# Mutations in an antibody Fv designed against a galactitol-specific IIB component

The target was the galactitol-specific IIB component of a bacterial PTS system.

Target sequence: MKKYTVLVACGAGIATSTVVCERVENLLKDNSINAEVVQCKIAEVASRQEGADLIVSTTILPTTYSIPALSATSYITGIGMEALDQKIIDALNKTFVN

Starting Fv, with the heavy and light chains each numbered sequentially: VH: QITLKESGPTLVKPTQTLTLTCTVSGFSLTKAIMNWIRQPPGKALEWLGVITYMGKKLYNAAFMSRLTITKDNSKNQVVLTMNNMDPVDTATYYCARIAGIGSSDIFDYWGQGTLVTVSS VL: DIQMTQSPSSLSASVGDRVTITCKASQDIYYSLAWYQQKPGKAPKLLIYDASTRYTGVPDRFSGSGYGTDFTFTISSLQPEDIATYFCQQDEEDTLTFGQGTKLEIK

Predicted complex (target, then binder):
């Protein structure tokens, strides 16, 4: 089975980063997606993206990357969390089917 | 209107356990990241810990052996429990909410604070 | 833990004066710095986040700058209602830490 790698790209803020990582980990586990979640700083994303399948960022991303990237703002504000859940699942399913 | 209010004892004896309750209104705890912060008289604010909307807790390492944060979403309450109080724990205790602006751990709403004195 | 050191610890200034307060971090916090105002008997009020971004409703006379370890908070023209203690706060590391505060008085 392919094991996906999801980068959770964090700005400042330990509490907000923890919320995003926890939500993403639980989402992937609850959907039986074989994945690992790797937390990193925004500045590290460029060097880490080649080993990863999806970026989930706790803040607005400064550029585009070579892999799909999603903003985790909904997990911080509490608005639209379920829609973001589905976007993450869909992004990995597209990668998996491809 | 968003409000936070701390309640609990104002005087605690050394070795006793402090329990403070933060009662919130104007927002749901199911969508909020709540913190406890204290300010000893004349000193800097000290961050004690956080409870996320999914119930995960992170504590300041200096206090984690005697600190517990819990919440009850249906009662709009966040509870701080701090064991083995000492006179150096005398401070004004605040609950505070993360602003939800980007990824920053910054606080837009605070309670009024409650002074807890630890003394014989 | 990251230490935040403010200076001065107190200052007096006249209405209309430019006031500058500094905050120094014990290690690189990039731009992960906020400034708060705390009036006597009240809880802190957020003024500046991400080193230089004013929070909603904060008057233009309040500004912040800096990157790395050295940060500056400025009141361009001091008003009577600005009597308060001002604190910096970092949120780069696991434990959030605050500066000891600068008490601002008006002559």
């Amino acid at each position: 089975m392919k094991k996906y790698t999801v980068l959770v790209a964090c700005g400042a803020g330990i509490a907000t980063s923890t919320v995003v990582c926890e939500r993403v980990e639980n989402l992937l586990k609850d959907n039986s997606i074989n994945a690992e979640v790797v937390q990193c700083k925004i500045a590290e994303v460029a060097s880490r993206q080649e080993g990863a399948d999806l970026i989930v960022s706790t803040t607005i991303l400064p550029t585009t990357y070579s892999i799909p990237a999603l903003s985790a703002t909904s997990y911080i504000t509490g608005i639209g969390m379920e829609a973001l859940d589905q976007k993450i699942i869909d992004a990995l399913n597209k990668t998996f089917v491809n | 209107q968003i409000t936070l209010k701390e309640s609990g004892p104002t005087l605690v004896k050394p070795t006793q356990t402090l329990t403070l309750t933060c009662t919130v209104s104007g927002f749901s705890l199911t969508k909020a990241i709540m913190n406890w912060i204290r300010q000893p008289p004349g000193k800097a604010l000290e961050w004690l810990g956080v409870i996320t909307y999914m119930g995960k807790k992170l504590y300041n390492a200096a206090f984690m052996s005697r600190l517990t944060i819990t919440k009850d979403n249906s009662k709009n309450q966040v509870v701080l429990t701090m064991n083995n109080m000492d006179p150096v724990d005398t401070a004004t205790y605040y609950c505070a909410r993360i602003a939800g602006i980007g990824s920053s751990d910054i606080f837009d709403y605070w309670g009024q604070g409650t002074l807890v004195t630890v003394s014989s | 833990d990251i230490q935040m050191t403010q200076s001065p610890s107190s200052l007096s200034a006249s209405v209309g004066d430019r006031v500058t307060i500094t905050c120094k971090a014990s290690q690189d916090i990039y731009y992960s710095l906020a400034w708060y105002q705390q009036k006597p008997g009240k809880a802190p009020k957020l003024l500046i986040y991400d080193a230089s971004t004013r929070y909603t409703g904060v008057p233009d006379r309040f500004s912040g700058s800096g990157y790395g370890t050295d940060f500056t908070f400025t009141i361009s023209s001091l008003q009577p209602e600005d009597i308060a203690t001002y604190f910096c706060q970092q949120d780069e590391e696991d434990t959030l830490t605050f500066g000891q505060g600068t008490k601002l008085e008006i002559k």

All structures and outcomes came from a predictive model, and nothing was measured in the laboratory.

## Heavy Lys56→Tyr

The first variant replaced heavy Lys56 in CDR-H2 with an uncharged aromatic residue. The starting design could not be placed reliably on the target, so the lysine's partners were unknown. The variant was predicted to bind worse. Its placement was also uncertain, leaving no structural explanation, and the starting design remained the current lead.

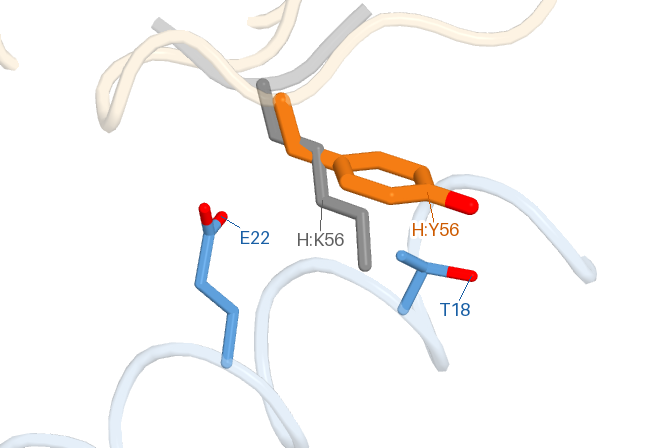
Heavy Lys56→Tyr is shown with the old side chain in gray, the new one in orange and target Thr18 and Glu22 in blue. Each close-up shows one of several predicted models, with close polar atoms joined by dashes; the text goes by what most predictions agree on, which may be fewer bonds.

## Heavy Tyr53→Val/Gly100→Leu

This pair removed an aromatic ring from CDR-H2 and added a hydrophobic side chain to CDR-H3, at positions with no established contacts. Together the mutations were computed to be unfavorable and were dropped. No dependable binding mode emerged, and their effects could not be separated.

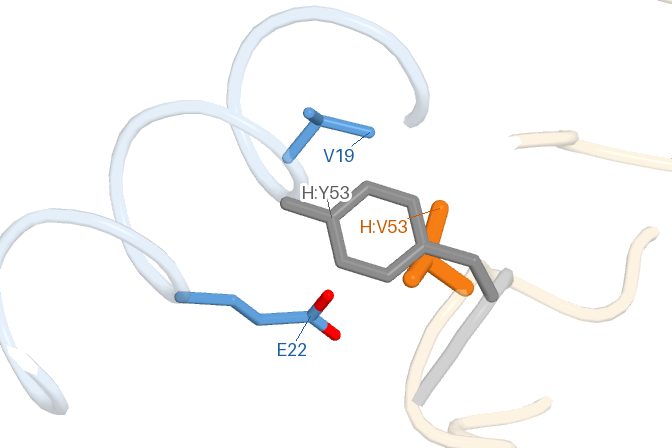
Heavy Tyr53→Val appears beside target Val19 and Glu22, with the old binder superimposed on the new pose.

## Heavy Lys56→Tyr/light Glu92→Gln

Heavy Lys56→Tyr was next combined with light Glu92→Gln, which removed a negative charge from CDR-L3. Neither original residue had known partners. The combination was expected to reduce affinity. Because the heavy mutation had been unfavorable alone and the complex remained ill defined, this revealed little about the glutamine.

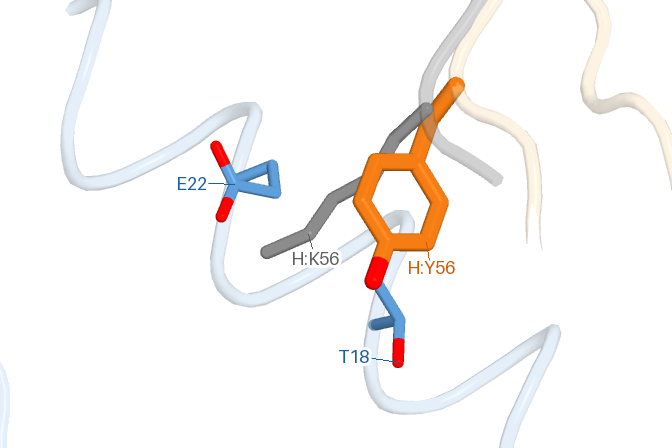
Heavy Lys56→Tyr is drawn with target Thr18 and Glu22.

## Heavy Asp105→Arg

In CDR-H3, heavy Asp105, whose contacts were likewise undefined, gave way to a longer side chain of opposite charge. The variant was predicted to bind worse than the current lead. A preference for an acid here was plausible, although there was no trustworthy geometry to support it.

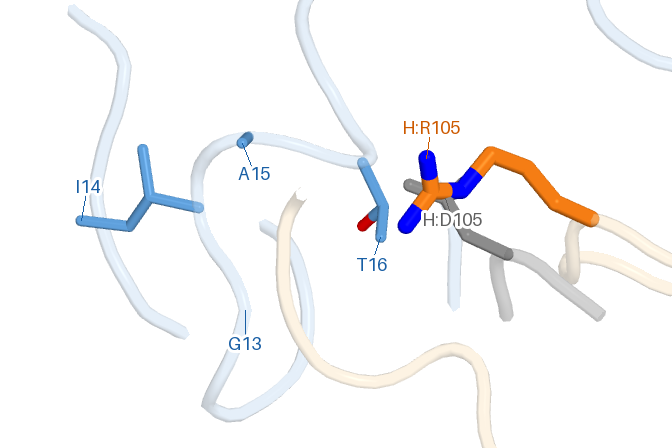
Heavy Asp105→Arg is shown with target Gly13, Ile14, Ala15 and Thr16.

## Heavy Gly100→Trp/light Ser32→Gln

Heavy Gly100 in CDR-H3 and light Ser32 in CDR-L1, neither with assignable contacts, were both enlarged. This was computed to be unfavorable, and the Fv again lacked a settled orientation. Both variants that added bulk at heavy position 100 fared poorly, perhaps because the loop needed glycine, but each carried a second mutation.

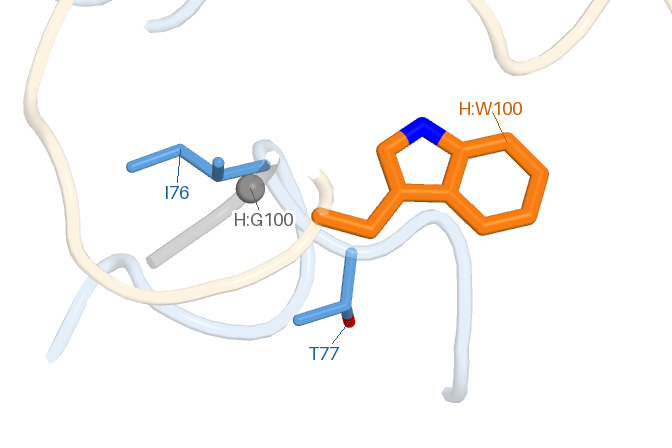
Heavy Gly100→Trp appears with target Ile76 and Thr77.

## Heavy Met54→Tyr/Ser103→Glu

This variant placed an aromatic ring in CDR-H2 and a carboxylate in CDR-H3, again replacing residues with unknown partners. It was predicted to bind better and became the current lead.

The complex now had a well-defined arrangement. Heavy Tyr54 lay against Glu22 and Arg23 on a target helix. Heavy Glu103 hydrogen-bonded to target Thr58 and the backbone of loop residues Gly11 and Ala12, while its own backbone bonded to target Thr16. Glutamate probably reached backbone amides that serine could not, although neither mutation was tested alone.

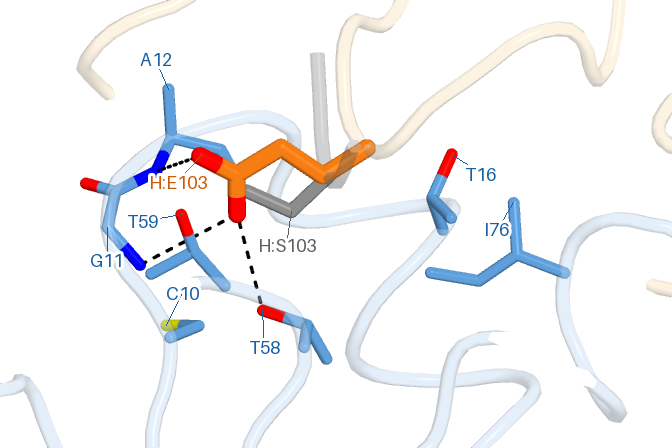
Heavy Ser103→Glu is shown among target Cys10, Gly11, Ala12, Thr16, Thr58, Thr59 and Ile76.

## Light Glu92→Tyr

Light Glu92 in CDR-L3 formed a salt bridge with Lys41 on a target strand and also hydrogen-bonded to it through the main chain. Its replacement by tyrosine was expected to enhance affinity greatly and was carried forward. Light Tyr92 kept the backbone bond and packed against the lysine. An exposed salt bridge often contributes little in water, so a ring covering the lysine's aliphatic stem may have been worth more.

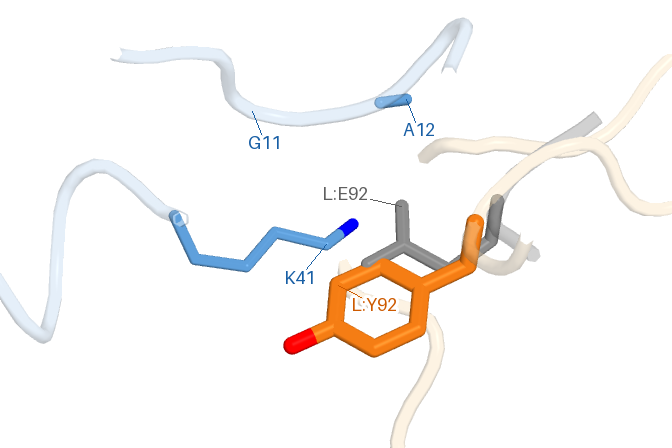
Light Glu92→Tyr is drawn with target Gly11, Ala12 and Lys41.

## Heavy Leu58→Tyr

Heavy Leu58 in CDR-H2 only grazed Ile14, Ala15 and Thr18 on the target helix. With tyrosine there, the variant was predicted to bind far worse and was set aside.

The ring rested on target Ile14 and Thr18 and hydrogen-bonded to the latter, which heavy Thr52 now also touched. However, heavy Glu103 lost its hydrogen bond to target Ala12 and its packing against Ala12 and Thr58. The larger residue may have shifted the Fv, gaining local contacts at the expense of more valuable ones.

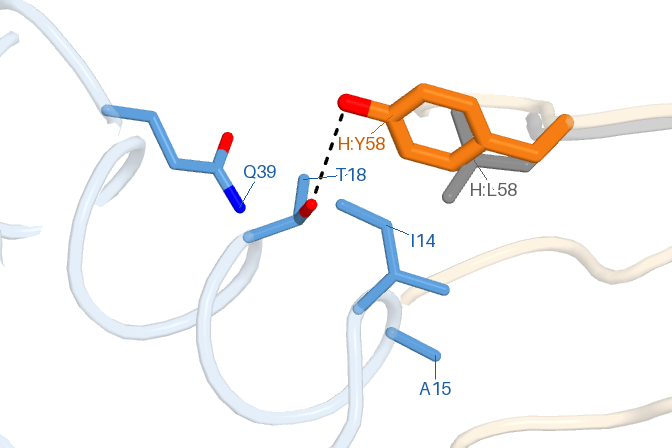
Heavy Leu58→Tyr appears with target Ile14, Ala15, Thr18 and Gln39.

## Light Tyr92→Glu/Asp94→Ser

In CDR-L3, light Tyr92, which lay against target Lys41, reverted to glutamate, while light Asp94, which touched target Ile14, became serine. The pair was computed to be unfavorable and was not kept. The salt bridge returned in place of the ring's packing, and the serine still met target Ile14. Losing the tyrosine was the likelier cause, given its earlier effect alone.

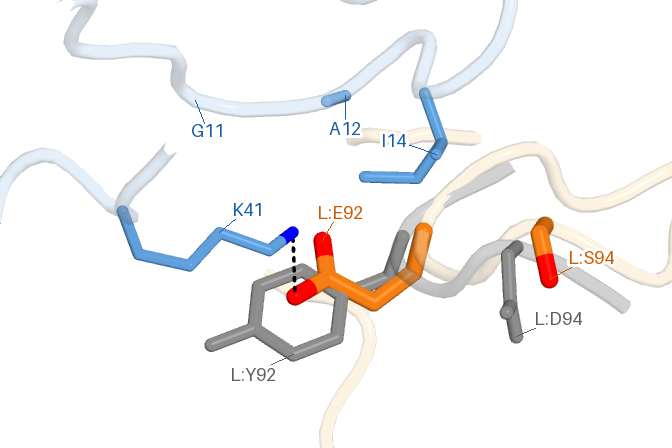
Light Tyr92→Glu/Asp94→Ser is shown with target Gly11, Ala12, Ile14 and Lys41.

## Heavy Glu103→Tyr

Heavy Glu103 sat among target Gly11, Ala12, Thr58 and Thr59, hydrogen-bonding to all but the last. Substituting tyrosine was expected to reduce affinity sharply, so the current lead stood.

The new residue packed against target Thr16, Thr58, Thr59 and Ile76 and bonded to the backbone of Gly13, Ala72 and Thr73. The glutamate's hydrogen bonds disappeared, as did the packing of light Tyr92 on target Lys41. A neutral ring apparently could not replace a carboxylate at this loop.

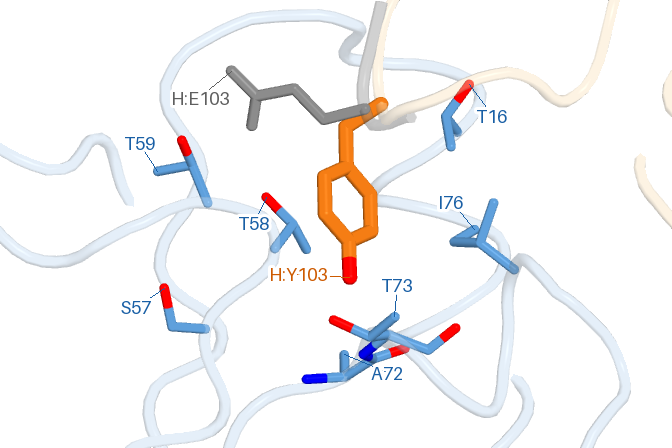
Heavy Glu103→Tyr is drawn among target Thr16, Ser57, Thr58, Thr59, Ala72, Thr73 and Ile76.

## Heavy Ile33→Thr/Glu103→Met

Heavy Ile33 in CDR-H1, which covered target Ala15 and Val19, became threonine, and heavy Glu103, bonded to the target's Gly11 loop, became methionine. This variant was predicted to bind much worse and was discarded. It could no longer be positioned with confidence. Removing the carboxylate while making a hydrophobic contact more polar may have weakened both sites, in unknown proportions.

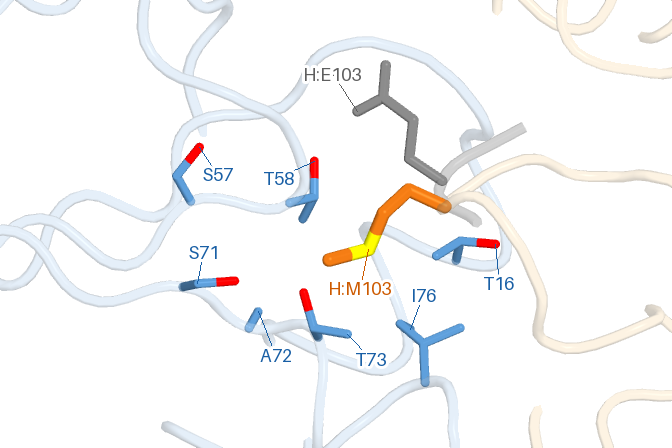
Heavy Glu103→Met appears with target Thr16, Ser57, Thr58, Ser71, Ala72, Thr73 and Ile76.

## Heavy Gly102→Ser

Heavy Gly102 in CDR-H3 made only glancing contact with target Thr16 and Ile76. Serine at this position was computed to be favorable and entered the current lead. Its contacts were just as marginal and did not explain the gain. One possibility was that it restrained the loop next to heavy Glu103.

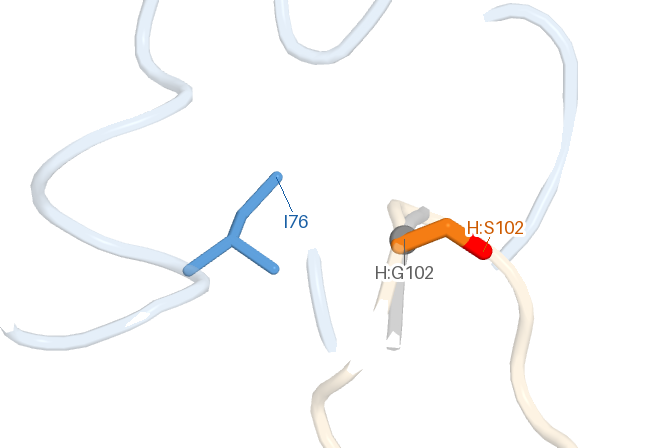
Heavy Gly102→Ser is shown beside target Ile76.

## Light Glu93→Ser

Light Glu93 in CDR-L3, which scarcely reached target Ile14, was shortened to serine. Predicted affinity was essentially unchanged, and the glutamate was retained. The serine was equally peripheral, suggesting that neither length nor charge mattered much here.

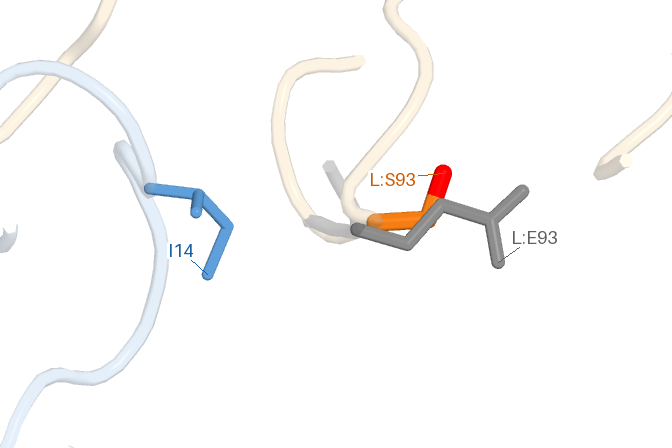
Light Glu93→Ser is drawn beside target Ile14.

## Heavy Tyr53→Pro/light Ser32→Ala

Heavy Tyr53 in CDR-H2, resting on target Val19, became proline, while light Ser32 in CDR-L1, brushing target Gly11 and Ala12, became alanine. The pair was expected to enhance affinity, and both mutations were carried forward.

Proline preserved the contact with target Val19, and alanine only skimmed target Ala12. Their neighbors gained packing, heavy Tyr54 against target Val19 and light Tyr31 against target Gly11. The mutations may have let these rings settle closer, although neither could be credited alone. Valine at heavy position 53 had belonged to an unfavorable pair in another background, so no general preference for smaller residues followed.

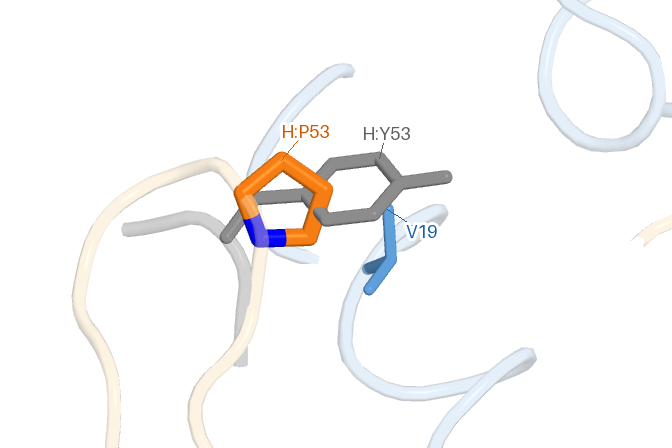
Heavy Tyr53→Pro appears with target Val19.

## Light Asp91→Ser/Glu93→Ser

Two CDR-L3 acids became serine. Light Asp91 had hydrogen-bonded to the backbone of target Gly13 through both its side chain and its main chain, whereas light Glu93 hardly met target Ile14. The variant was predicted to bind worse and was not adopted.

Light Ser91 kept only the main-chain bond, and light Tyr92 replaced light Tyr31 against target Gly11. Since Glu93→Ser alone had been neutral, the lost aspartate bond was the probable cause.

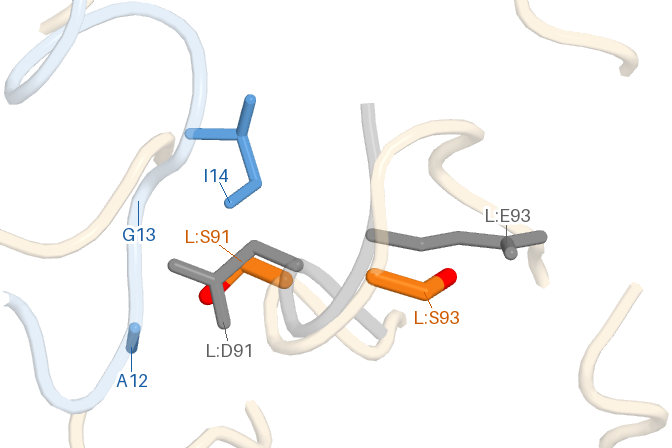
Light Asp91→Ser/Glu93→Ser is shown with target Ala12, Gly13 and Ile14.

## Heavy Tyr53→Pro/Met54→Tyr/Gly102→Ser/Ser103→Glu with light Ser32→Ala/Glu92→Tyr

The best design combined these six mutations, had a confidently modelled interface and was predicted to bind far better than the starting Fv.

Final sequence: VH: QITLKESGPTLVKPTQTLTLTCTVSGFSLTKAIMNWIRQPPGKALEWLGVITPYGKKLYNAAFMSRLTITKDNSKNQVVLTMNNMDPVDTATYYCARIAGISESDIFDYWGQGTLVTVSS VL: DIQMTQSPSSLSASVGDRVTITCKASQDIYYALAWYQQKPGKAPKLLIYDASTRYTGVPDRFSGSGYGTDFTFTISSLQPEDIATYFCQQDYEDTLTFGQGTKLEIK

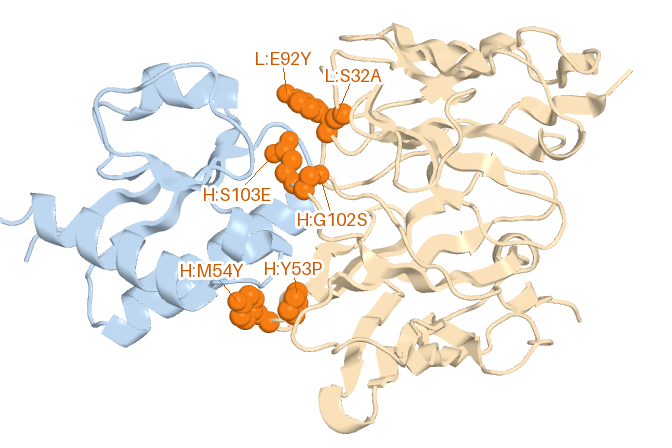
The final complex is shown with the target in pale blue, the binder in pale orange and the side chains that differ from the start as orange spheres.

## What the predictions favored

The predictions favored acidic side chains around the target backbone from Gly11 to Thr16, where a loop enters a helix and exposed amides probably suit carboxylates. Heavy Glu103 bonded to target Gly11 and Ala12, light Asp91 to target Gly13, and heavy Asp105 to target Ile14, Ala15 and Thr16.

Around this polar center, they favored close packing. Nonpolar heavy Ile33, Val50 and Pro53 covered the patch formed by target Ala15 and Val19, while heavy Thr52 and Lys56 met target Glu22. Aromatic rings suited the target's long charged side chains, with heavy Tyr54 against Glu22 and Arg23 and, most clearly, light Tyr92 against Lys41. Serine was preferred to glycine at heavy position 102.

The changes to avoid were replacing the central acids, trading light Tyr92 for a salt bridge, and introducing tyrosine at heavy position 56 or 58. Bulk at heavy Gly100 was also suspect, on weaker evidence. Additional contacts did not improve predicted binding when they disturbed the hydrogen bonds of heavy Glu103.